# Mutations at the interface of a minibinder with a DUF4365 domain-containing protein

The binder covered one helix of its target, a DUF4365 domain-containing protein, together with the neighbouring loops. Proline, methionine, alanine and leucine gave this helix a largely nonpolar face, which a loop phenylalanine extended. Several arginines and a few acidic residues lay around it.

Target sequence: MSGDLRPARRPWFARPMARAELLTGIRSTGLDVREVDRPADFASGFTVHVYPHVRILPSHSLRIVFAPGDPAVPRVHARGPDCPAHRNPDGSLCLWYPKDAPSRRWSPCDGGRLLVAIIVRHLRWESAYLATSIWPGFEAPHGHGSPGLDEQDQIIA

Starting binder, 90 residues: MRDHLIMAADILVFLRELFPEFKGNLTPEEKEDAREEFREALNYVKSVLAEFEPEGDDDPDKPPTLQSFKEQYAVAEQYYEIMEKALAEE

This is the structural model for those sequences.
């Protein structure tokens, strides 16, 4: 029997190249970004702040948090206008449905450019929802407490 | 070109912070990983700086950021040599 079990030694963001690649991917969209709250030990976390941008991110700044307990899953906090739906209880964005196949979710190898695209789309959907009470994208039937009207949120502008 | 310099600058900051971690409470396997991760990033910075060396822009008046990158790279290279020696000597 395999008695040589060694757990994963370090999360992806412990690698200097990987941290830099994420920042570069975000910058490739035209957004300004900085690492913030850097821990003494790289393996303890990776947090970045994304600044507002007149076209790309006009109403929010972002705090994106990666933690060692679930290192591939970003916790995204958008500072600015809030939305009563499609946010987690802690206020972070609910970007994907837990039942989605892993290939349908963002992973570190997808990079910062795709991560930004997912976030910006979500925030634009929030803005449309606040204006119309109609969520433009497909909704997952999870923790948002939404009525059956969510299935009608497929109206696309 | 500019994007590569910005990424190299980020990497140099990260390498400066990774070196103390190597000296800390890492397991032997984690130290080996950290050394390899350091070398990967150092090689990228080296390749970026090599792109500017052939242009012959070594004038003392060249932009302070390029000179600063060269100085930071030299420090990171010294850190890497220390890591290599420590792991080889056990």
């Amino acid at each position: 029997m395999s008695g040589d079990l060694r757990p994963a030694r370090r999360p992806w963001f412990a690698r200097p190249m990987a941290r830099a690649e994420l920042l570069t991917g975000i910058r490739s969209t035209g957004l300004d970004v900085r690492e913030v709250d850097r821990p003494a030990d790289f393996a303890s976390g990776f947090t970045v702040h994304v600044y507002p941008h007149v076209r790309i991110l006009p109403s929010h700044s972002l705090r994106i948090v990666f933690a060692p307990g679930d290192p591939a899953v970003p916790r995204v906090h958008a500072r600015g206008p809030d939305c009563p739906a499609h946010r987690n209880p802690d206020g972070s964005l609910c970007l994907w449905y837990p039942k989605d196949a892993p290939s349908r979710r963002w992973s570190p190898c997808d990079g910062g450019r795709l991560l930004v695209a997912i976030i910006v789309r979500h925030l634009r959907w929030e803005s449309a929802y606040l204006a119309t009470s109609i969520w433009p994208g497909f909704e997952a039937p999870h923790g948002h407490g939404s009525p059956g009207l969510d299935e009608q949120d497929q109206i696309i502008a | 070109m500019r994007d590569h310099l910005i990424m190299a600058a980020d990497i140099l900051v990260f390498l400066r912070e990774l070196f103390p971690e190597f000296k800390g409470n890492l397991t032997p396997e984690e130290k080996e990983d950290a050394r390899e991760e350091f070398r990967e990033a150092l090689n990228y910075v080296k390749s970026v700086l090599a792109e500017f060396e052939p242009e012959g822009d070594d004038d003392p008046d060249k932009p302070p950021t390029l000179q600063s990158f060269k100085e930071q790279y030299a420090v990171a290279e010294q850190y890497y040599e220390i890591m290599e020696k420590a792991l080889a000597e056990e």

All structures and changes in binding were predicted computationally, and none was confirmed by measurement.

In the starting model, binder helix 1 laid Met7, Ile11, Phe14, Leu15 and Leu18 against the nonpolar face, while helix 2 presented acidic side chains to target Arg9, Arg10 and Arg15. Each design was made from, and compared with, the best design up to that point, called the parent.

## E40R

Following E40R, the complex was predicted to be far less stable. In the parent, Glu40 on binder helix 2 formed a salt bridge with target Arg15 and rested against target Met17. The mutant could not be placed reliably on the target. Reversing the charge probably turned attraction to that arginine into repulsion, and the starting design remained the parent.

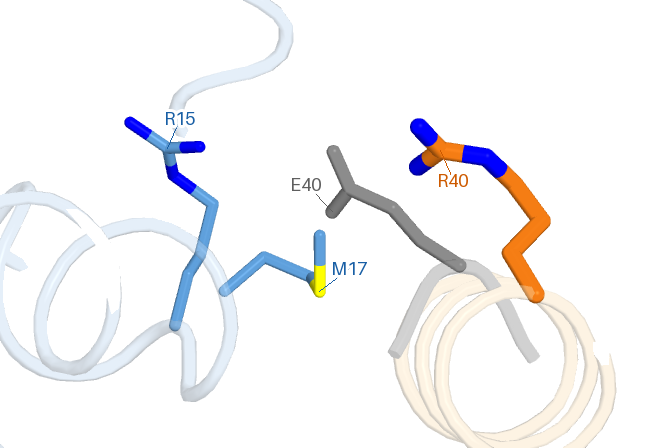
E40R is shown beside target Arg15 and Met17, with the old side chain in gray, the new one in orange and target residues in blue. Each close-up shows one of several predicted models, with close polar atoms joined by dashes; the text goes by what most predictions agree on, which may be fewer bonds.

## E21R

E21R rendered the modelled binder much less sticky toward the target. Glu21, on binder helix 1, had paired with target Arg10 and hydrogen-bonded to the backbone of target Phe42, although it lay against the like-charged target Asp41. No dependable binding mode emerged for the mutant, which was discarded. A long cation near target Arg10 may have cost more than any attraction to the aspartate could repay.

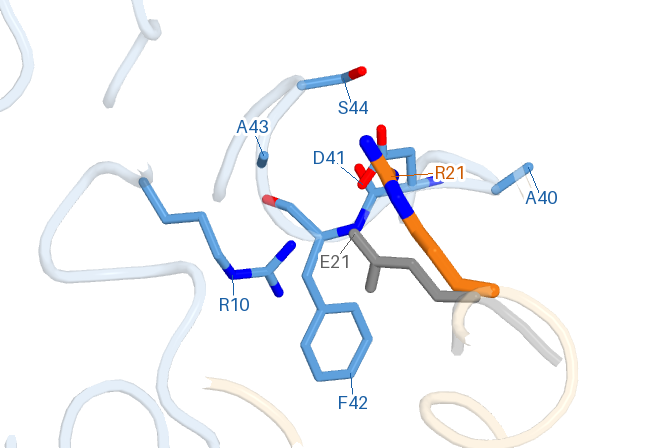
E21R is superimposed on the parent's pose near target Arg10, Asp41 and Phe42.

## A41G and E51Q

Next to the parent, the A41G/E51Q design was predicted to bind better. On binder helix 2, Ala41 had touched target Met17, whereas Gly41 made no persistent contact, and position 51 made none before or after. Elsewhere, binder Glu17 gained a salt bridge with target Arg38, and binder Glu37 settled against target Arg10 and Ala14. Removing a methyl group may have let the helices seat differently, but neither mutation was tested alone. Both were carried forward.

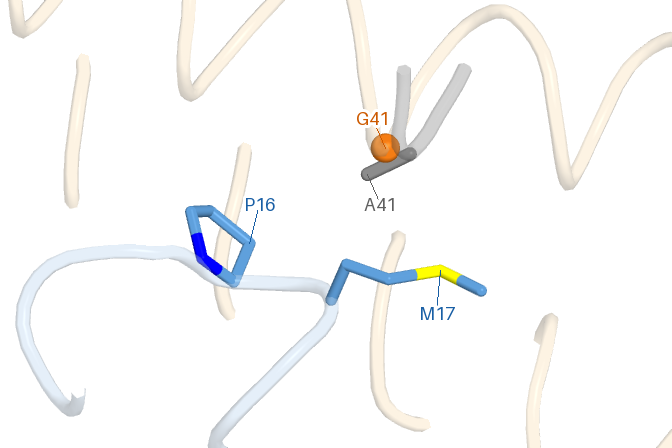
A41G is shown with target Pro16 and Met17.

## F14I and L18Q

With F14I and L18Q, the computed complex was less stable. Phe14, in the middle of binder helix 1, had reached target Pro16, Arg19, Ala20, Leu23 and Phe42; isoleucine fell short of the last two. Binder Gln18 kept the leucine's contact with target Phe42 but lost target Pro16, and binder Ile11 left target Met17. Poorer coverage of the nonpolar face was the likely cause, and neither mutation was kept.

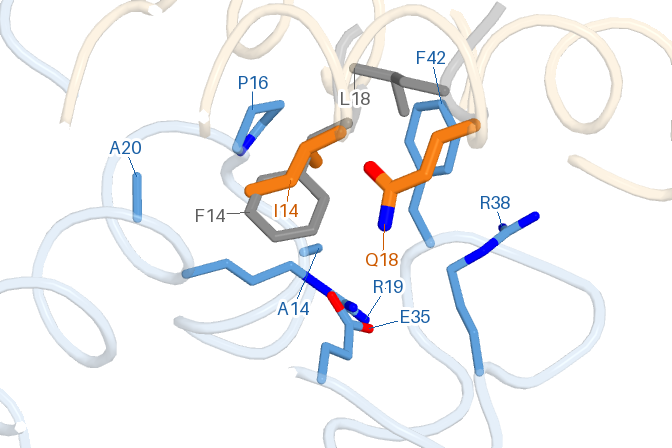
F14I and L18Q are shown among target Pro16, Arg19, Ala20 and Phe42.

## D10E and I11T

D10E with I11T left the binder about as sticky as before in the prediction, although it adopted a different pose. On binder helix 1, Asp10 had paired with target Arg27, whereas Glu10 paired with target Arg19 and Arg38 and touched target Pro16. Binder Ile11 had covered target Pro16, Met17 and Ala20, of which threonine retained only Met17. The new salt bridges may have offset the lost contacts. The parent was retained.

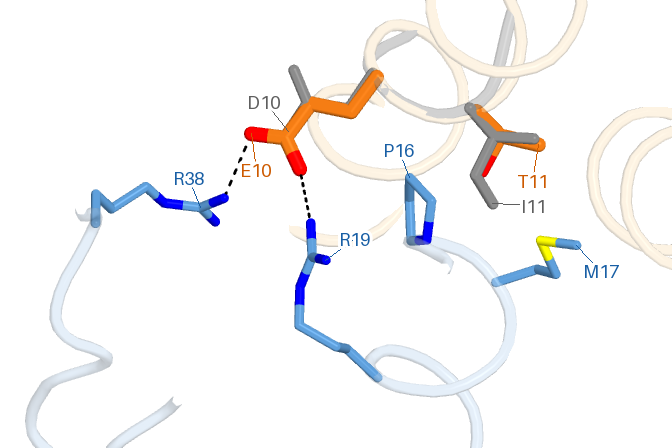
D10E and I11T are shown near target Pro16, Met17, Arg19 and Arg38, with the parent laid onto the new pose.

## F14Q, E21H and F69I

Compared with the parent, the F14Q/E21H/F69I design was expected to bind far worse. Binder Gln14 hydrogen-bonded to target Arg19 and Glu35 but gave up target Ala20, Leu23 and Phe42. Binder His21 exchanged all of the glutamate's contacts for one with target Ala40, while position 69, on binder helix 3, stayed out of the interface. The new hydrogen bonds apparently did not make up for the lost packing, though the mutations' effects could not be separated. The design was set aside.

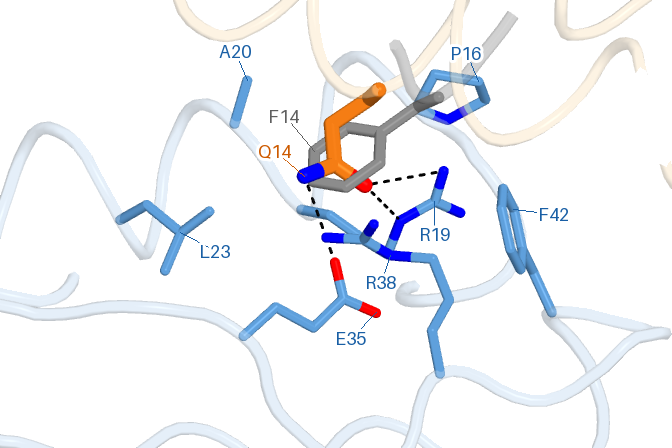
F14Q is shown with target Pro16, Arg19, Leu23, Glu35 and Phe42.

## F14Y and E37L

After F14Y and E37L, the modelled complex was much less stable. The pose shifted, and binder Tyr14 hydrogen-bonded to the backbone of target Ala14 while leaving target Ala20, Leu23 and Phe42. On binder helix 2, Leu37 lost the glutamate's salt bridge with target Arg10. Binder Leu15 also parted from target Pro16, and binder Glu17 from target Arg38 and Phe42. A buried hydroxyl needs a partner, and finding one may have drawn the ring out of place, although the lost charge could also have contributed. The parent stood.

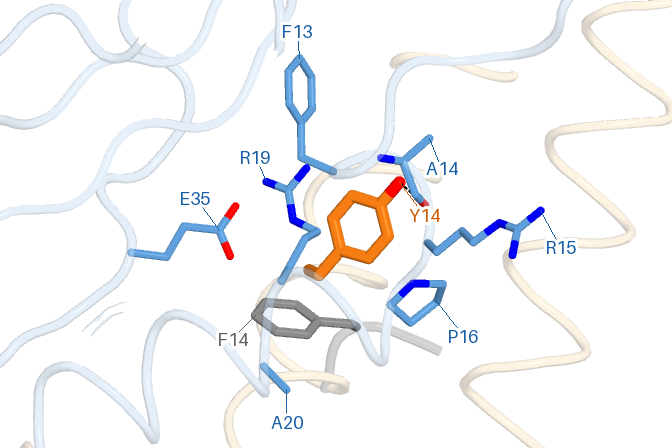
F14Y is shown beside target Ala14, Pro16 and Arg19.

## D10V and F14Y

D10V with F14Y was predicted to make the binder far less sticky, and no reliable pose was found. Valine could not replace the salt bridge from binder Asp10 to target Arg27, and tyrosine again brought a hydroxyl to the mostly nonpolar site of binder Phe14. Either change could have been responsible, and both were dropped.

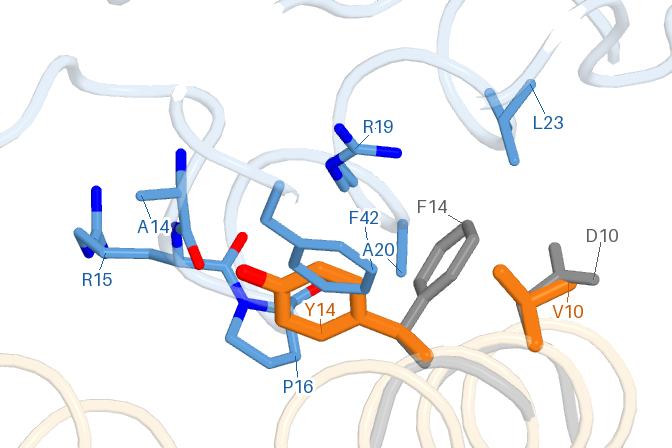
F14Y and D10V are superimposed on the parent's pose near target Pro16, Ala20, Leu23 and Phe42.

## M7S, F14E and D33S

Relative to the parent, the M7S/F14E/D33S design had far weaker predicted binding. Binder Met7 had lain across target Met17, Ala20, Glu21 and Thr24, and Asp33 on binder helix 2 had paired with target Arg9. The mutant had no well-defined placement and was not kept. Serine was probably too short to reproduce either interaction, while a carboxylate replacing binder Phe14 would be costly to bury.

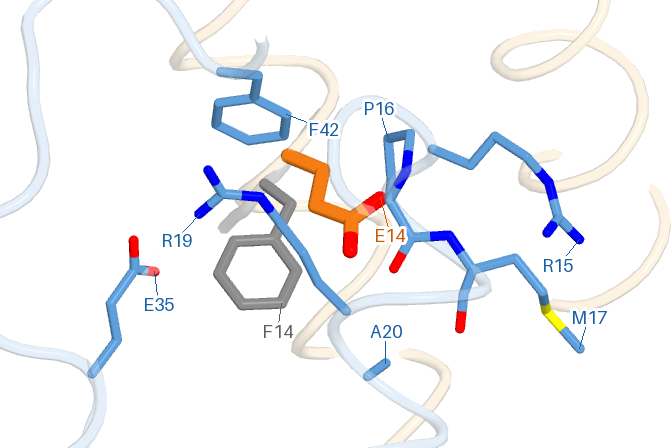
F14E is laid onto the parent's pose among target Pro16, Arg19, Glu35 and Phe42.

## D10E, F14Y and L15V

With D10E, F14Y and L15V, the predicted complex was far less stable, and its geometry was uncertain. Together, the mutations altered the binder's salt bridge partner for target Arg27, its central phenylalanine, and Leu15, which had rested on target Pro16. Because D10E had been tolerated alongside I11T, the added hydroxyl or the shorter valine seemed the likelier cause. None was retained.

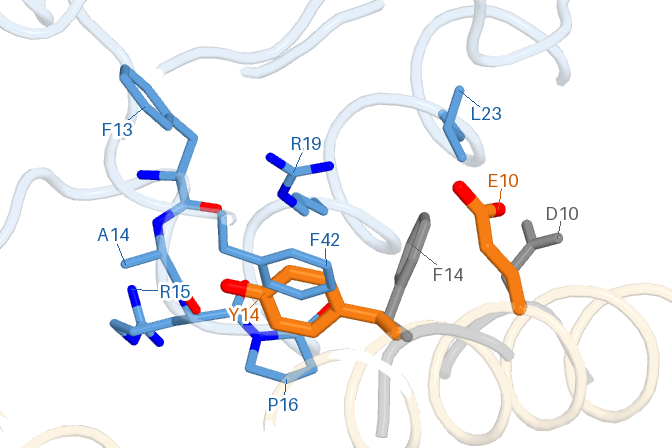
F14Y and D10E are superimposed on the parent's pose near target Pro16, Arg19, Leu23 and Phe42.

## E37D

E37D rendered the modelled binder stickier toward the target. Binder Glu37 had touched target Arg10, Ala14 and Arg15 and formed a salt bridge with the first, whereas Asp37 touched only target Arg15. The contacts therefore did not explain the gain. One possibility is that the shorter acid kept a negative charge near the arginine-rich loop with less crowding. This design became the parent.

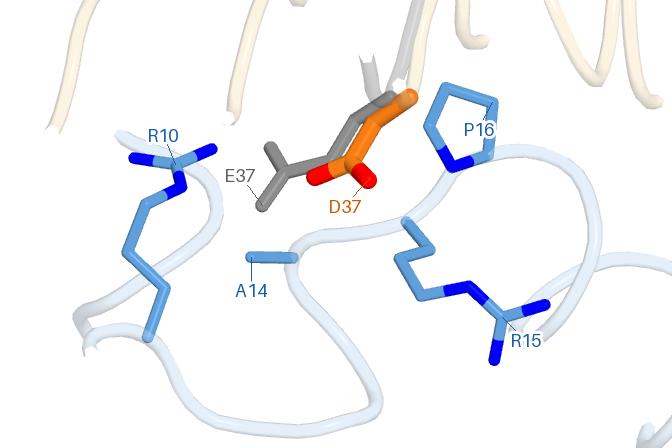
E37D is shown with target Arg10, Ala14, Arg15 and Pro16.

## I11A, L15F and D37Y

Next to the parent, the I11A/L15F/D37Y design was predicted to bind far worse. Binder Ile11, Leu15 and Asp37 had touched target Ala20, Pro16 and Arg15, respectively. The mutant could not be positioned with any certainty and was discarded. Alanine may have left a gap, the aromatic rings may have crowded the interface, and tyrosine removed a charge that had probably suited the nearby arginines.

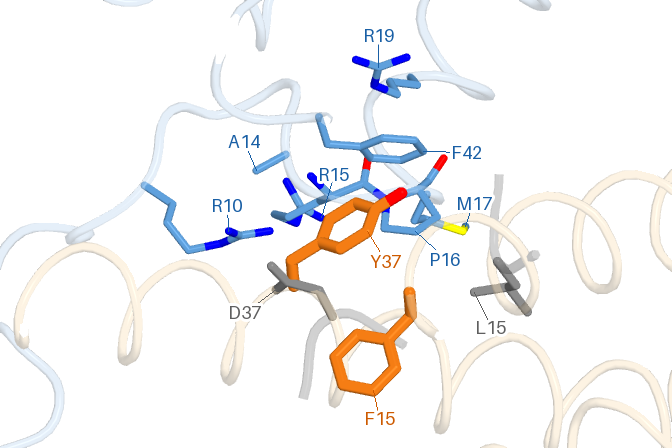
D37Y and L15F are laid onto the parent's pose beside target Arg10, Arg15 and Pro16.

## I11L, E21N and Y44K

Following I11L, E21N and Y44K, the computed complex was less stable. Binder Leu11 added target Pro16 and Met17 to its contact with Ala20, but binder Asn21 traded the glutamate's interactions with target Arg10, Asp41 and Phe42 for a hydrogen bond to the backbone of target Ala40. On binder helix 2, Lys44 touched target Met17 as the tyrosine had, while binder Met7 lost target Thr24. Reduced packing at position 21, or a charge beside the target methionine, may have outweighed the leucine's contacts. The parent was kept.

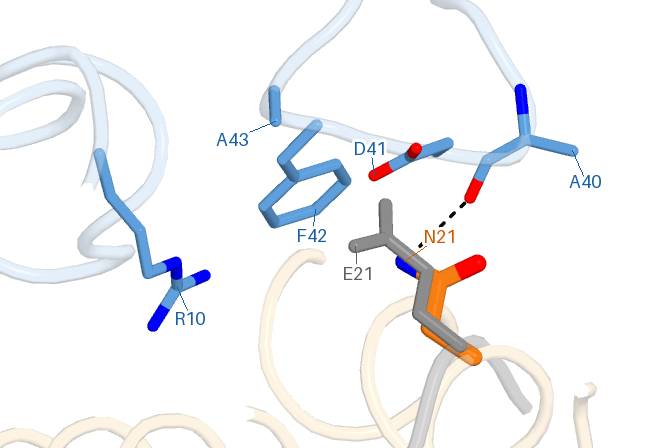
E21N is shown with target Arg10, Ala40, Asp41 and Phe42.

## I6S, E21Y and K23Q

I6S, E21Y and K23Q, all on binder helix 1, made the binder stickier in the prediction. Tyr21 gave up the glutamate's salt bridge and backbone hydrogen bond but lay along target Asp41, Phe42 and Ala43. Binder Ser6 only grazed target Arg27, against which isoleucine had rested, and position 23 had no lasting contact in either design. Binder Phe14 now reached target Glu35 and binder Glu17 paired with target Arg19, although binder Met7 lost target Thr24 and binder Asp33 lost target Arg9. Covering the loop without repelling target Asp41 plausibly helped, but the tyrosine's contribution was not isolated. All three mutations were carried forward.

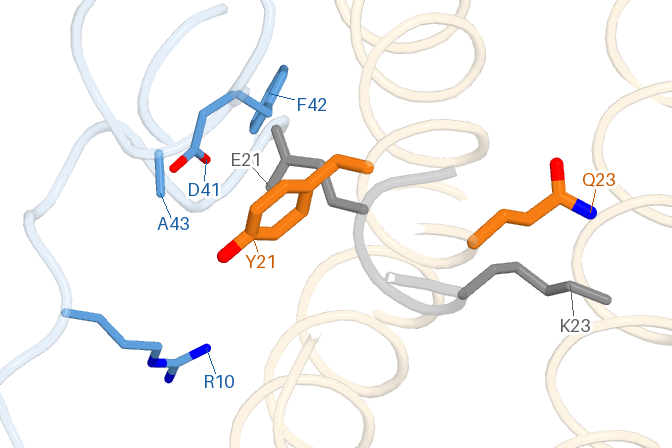
E21Y and K23Q are shown with target Arg10, Asp41, Phe42 and Ala43.

## D3Q and Y44H

Compared with the parent, the D3Q/Y44H design was expected to bind about equally well. Asp3, near the start of binder helix 1, had only brushed target Thr24, and glutamine made no persistent contact. Binder His44 preserved the tyrosine's contact with target Met17, suggesting that a smaller ring sufficed there. The parent was retained.

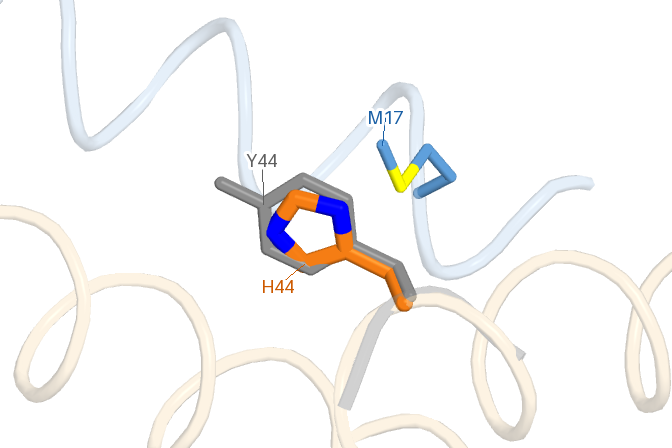
Y44H is shown beside target Met17.

## E17K and E29A

After E17K and E29A, the modelled complex was far less stable. Glu17, on binder helix 1, had bridged target Arg19 and Arg38 and touched target Phe42, despite lying near the like-charged target Glu35. Glu29, on binder helix 2, no longer had a consistent contact in the parent. No trustworthy pose emerged, most plausibly because lysine faced two arginines. Neither mutation was kept.

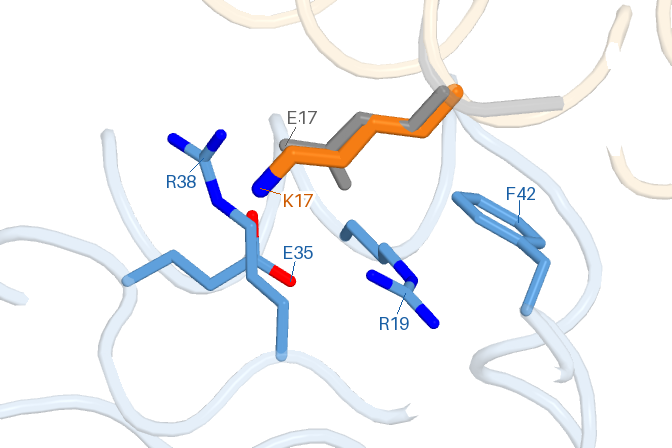
E17K is superimposed on the parent's pose among target Arg19, Glu35, Arg38 and Phe42.

## The final design and the preferences of the target

The best design combined I6S, E21Y, K23Q, E37D, A41G and E51Q. It was predicted to bind far better than the starting binder, and its interface was modelled with confidence.

Final binder: MRDHLSMAADILVFLRELFPYFQGNLTPEEKEDAREDFREGLNYVKSVLAQFEPEGDDDPDKPPTLQSFKEQYAVAEQYYEIMEKALAEE

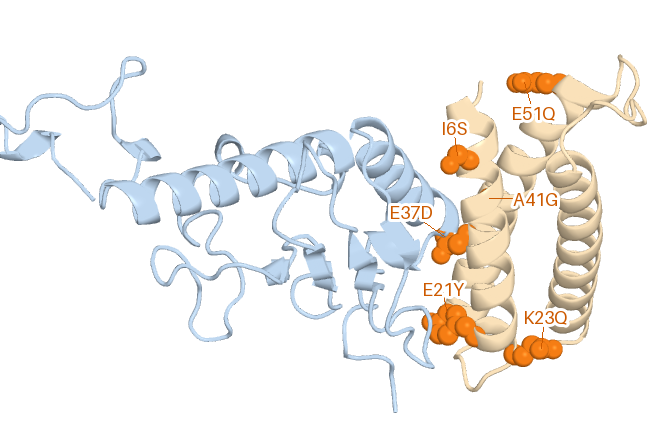
The final complex is shown with the target in pale blue, the binder in pale orange and the mutated side chains as orange spheres.

The predictions favored a nonpolar centre surrounded by acids. Binder Phe14 sat among target Pro16, Arg19, Ala20, Leu23, Glu35, Phe42 and Phe46, with binder Met7, Ile11, Leu15 and Leu18 covering the adjacent nonpolar surface. Around them, binder Asp10 paired with target Arg27, Glu17 with target Arg19 and Arg38, Asp37 with target Arg10, and Glu40 with target Arg15. Aspartate was preferred to glutamate at binder position 37. Tyrosine at position 21 appeared to suit the loop around target Phe42, and either tyrosine or histidine at position 44 could cover target Met17.

The predictions disfavored positive charge at binder positions 17, 21 and 40, and designs with a bulky, uncharged residue at position 37. Every design that replaced binder Phe14, even with tyrosine, also fared worse, although each carried other mutations. The favored course was therefore to keep that phenylalanine, preserve its nonpolar neighbours and face the surrounding target arginines with carboxylates.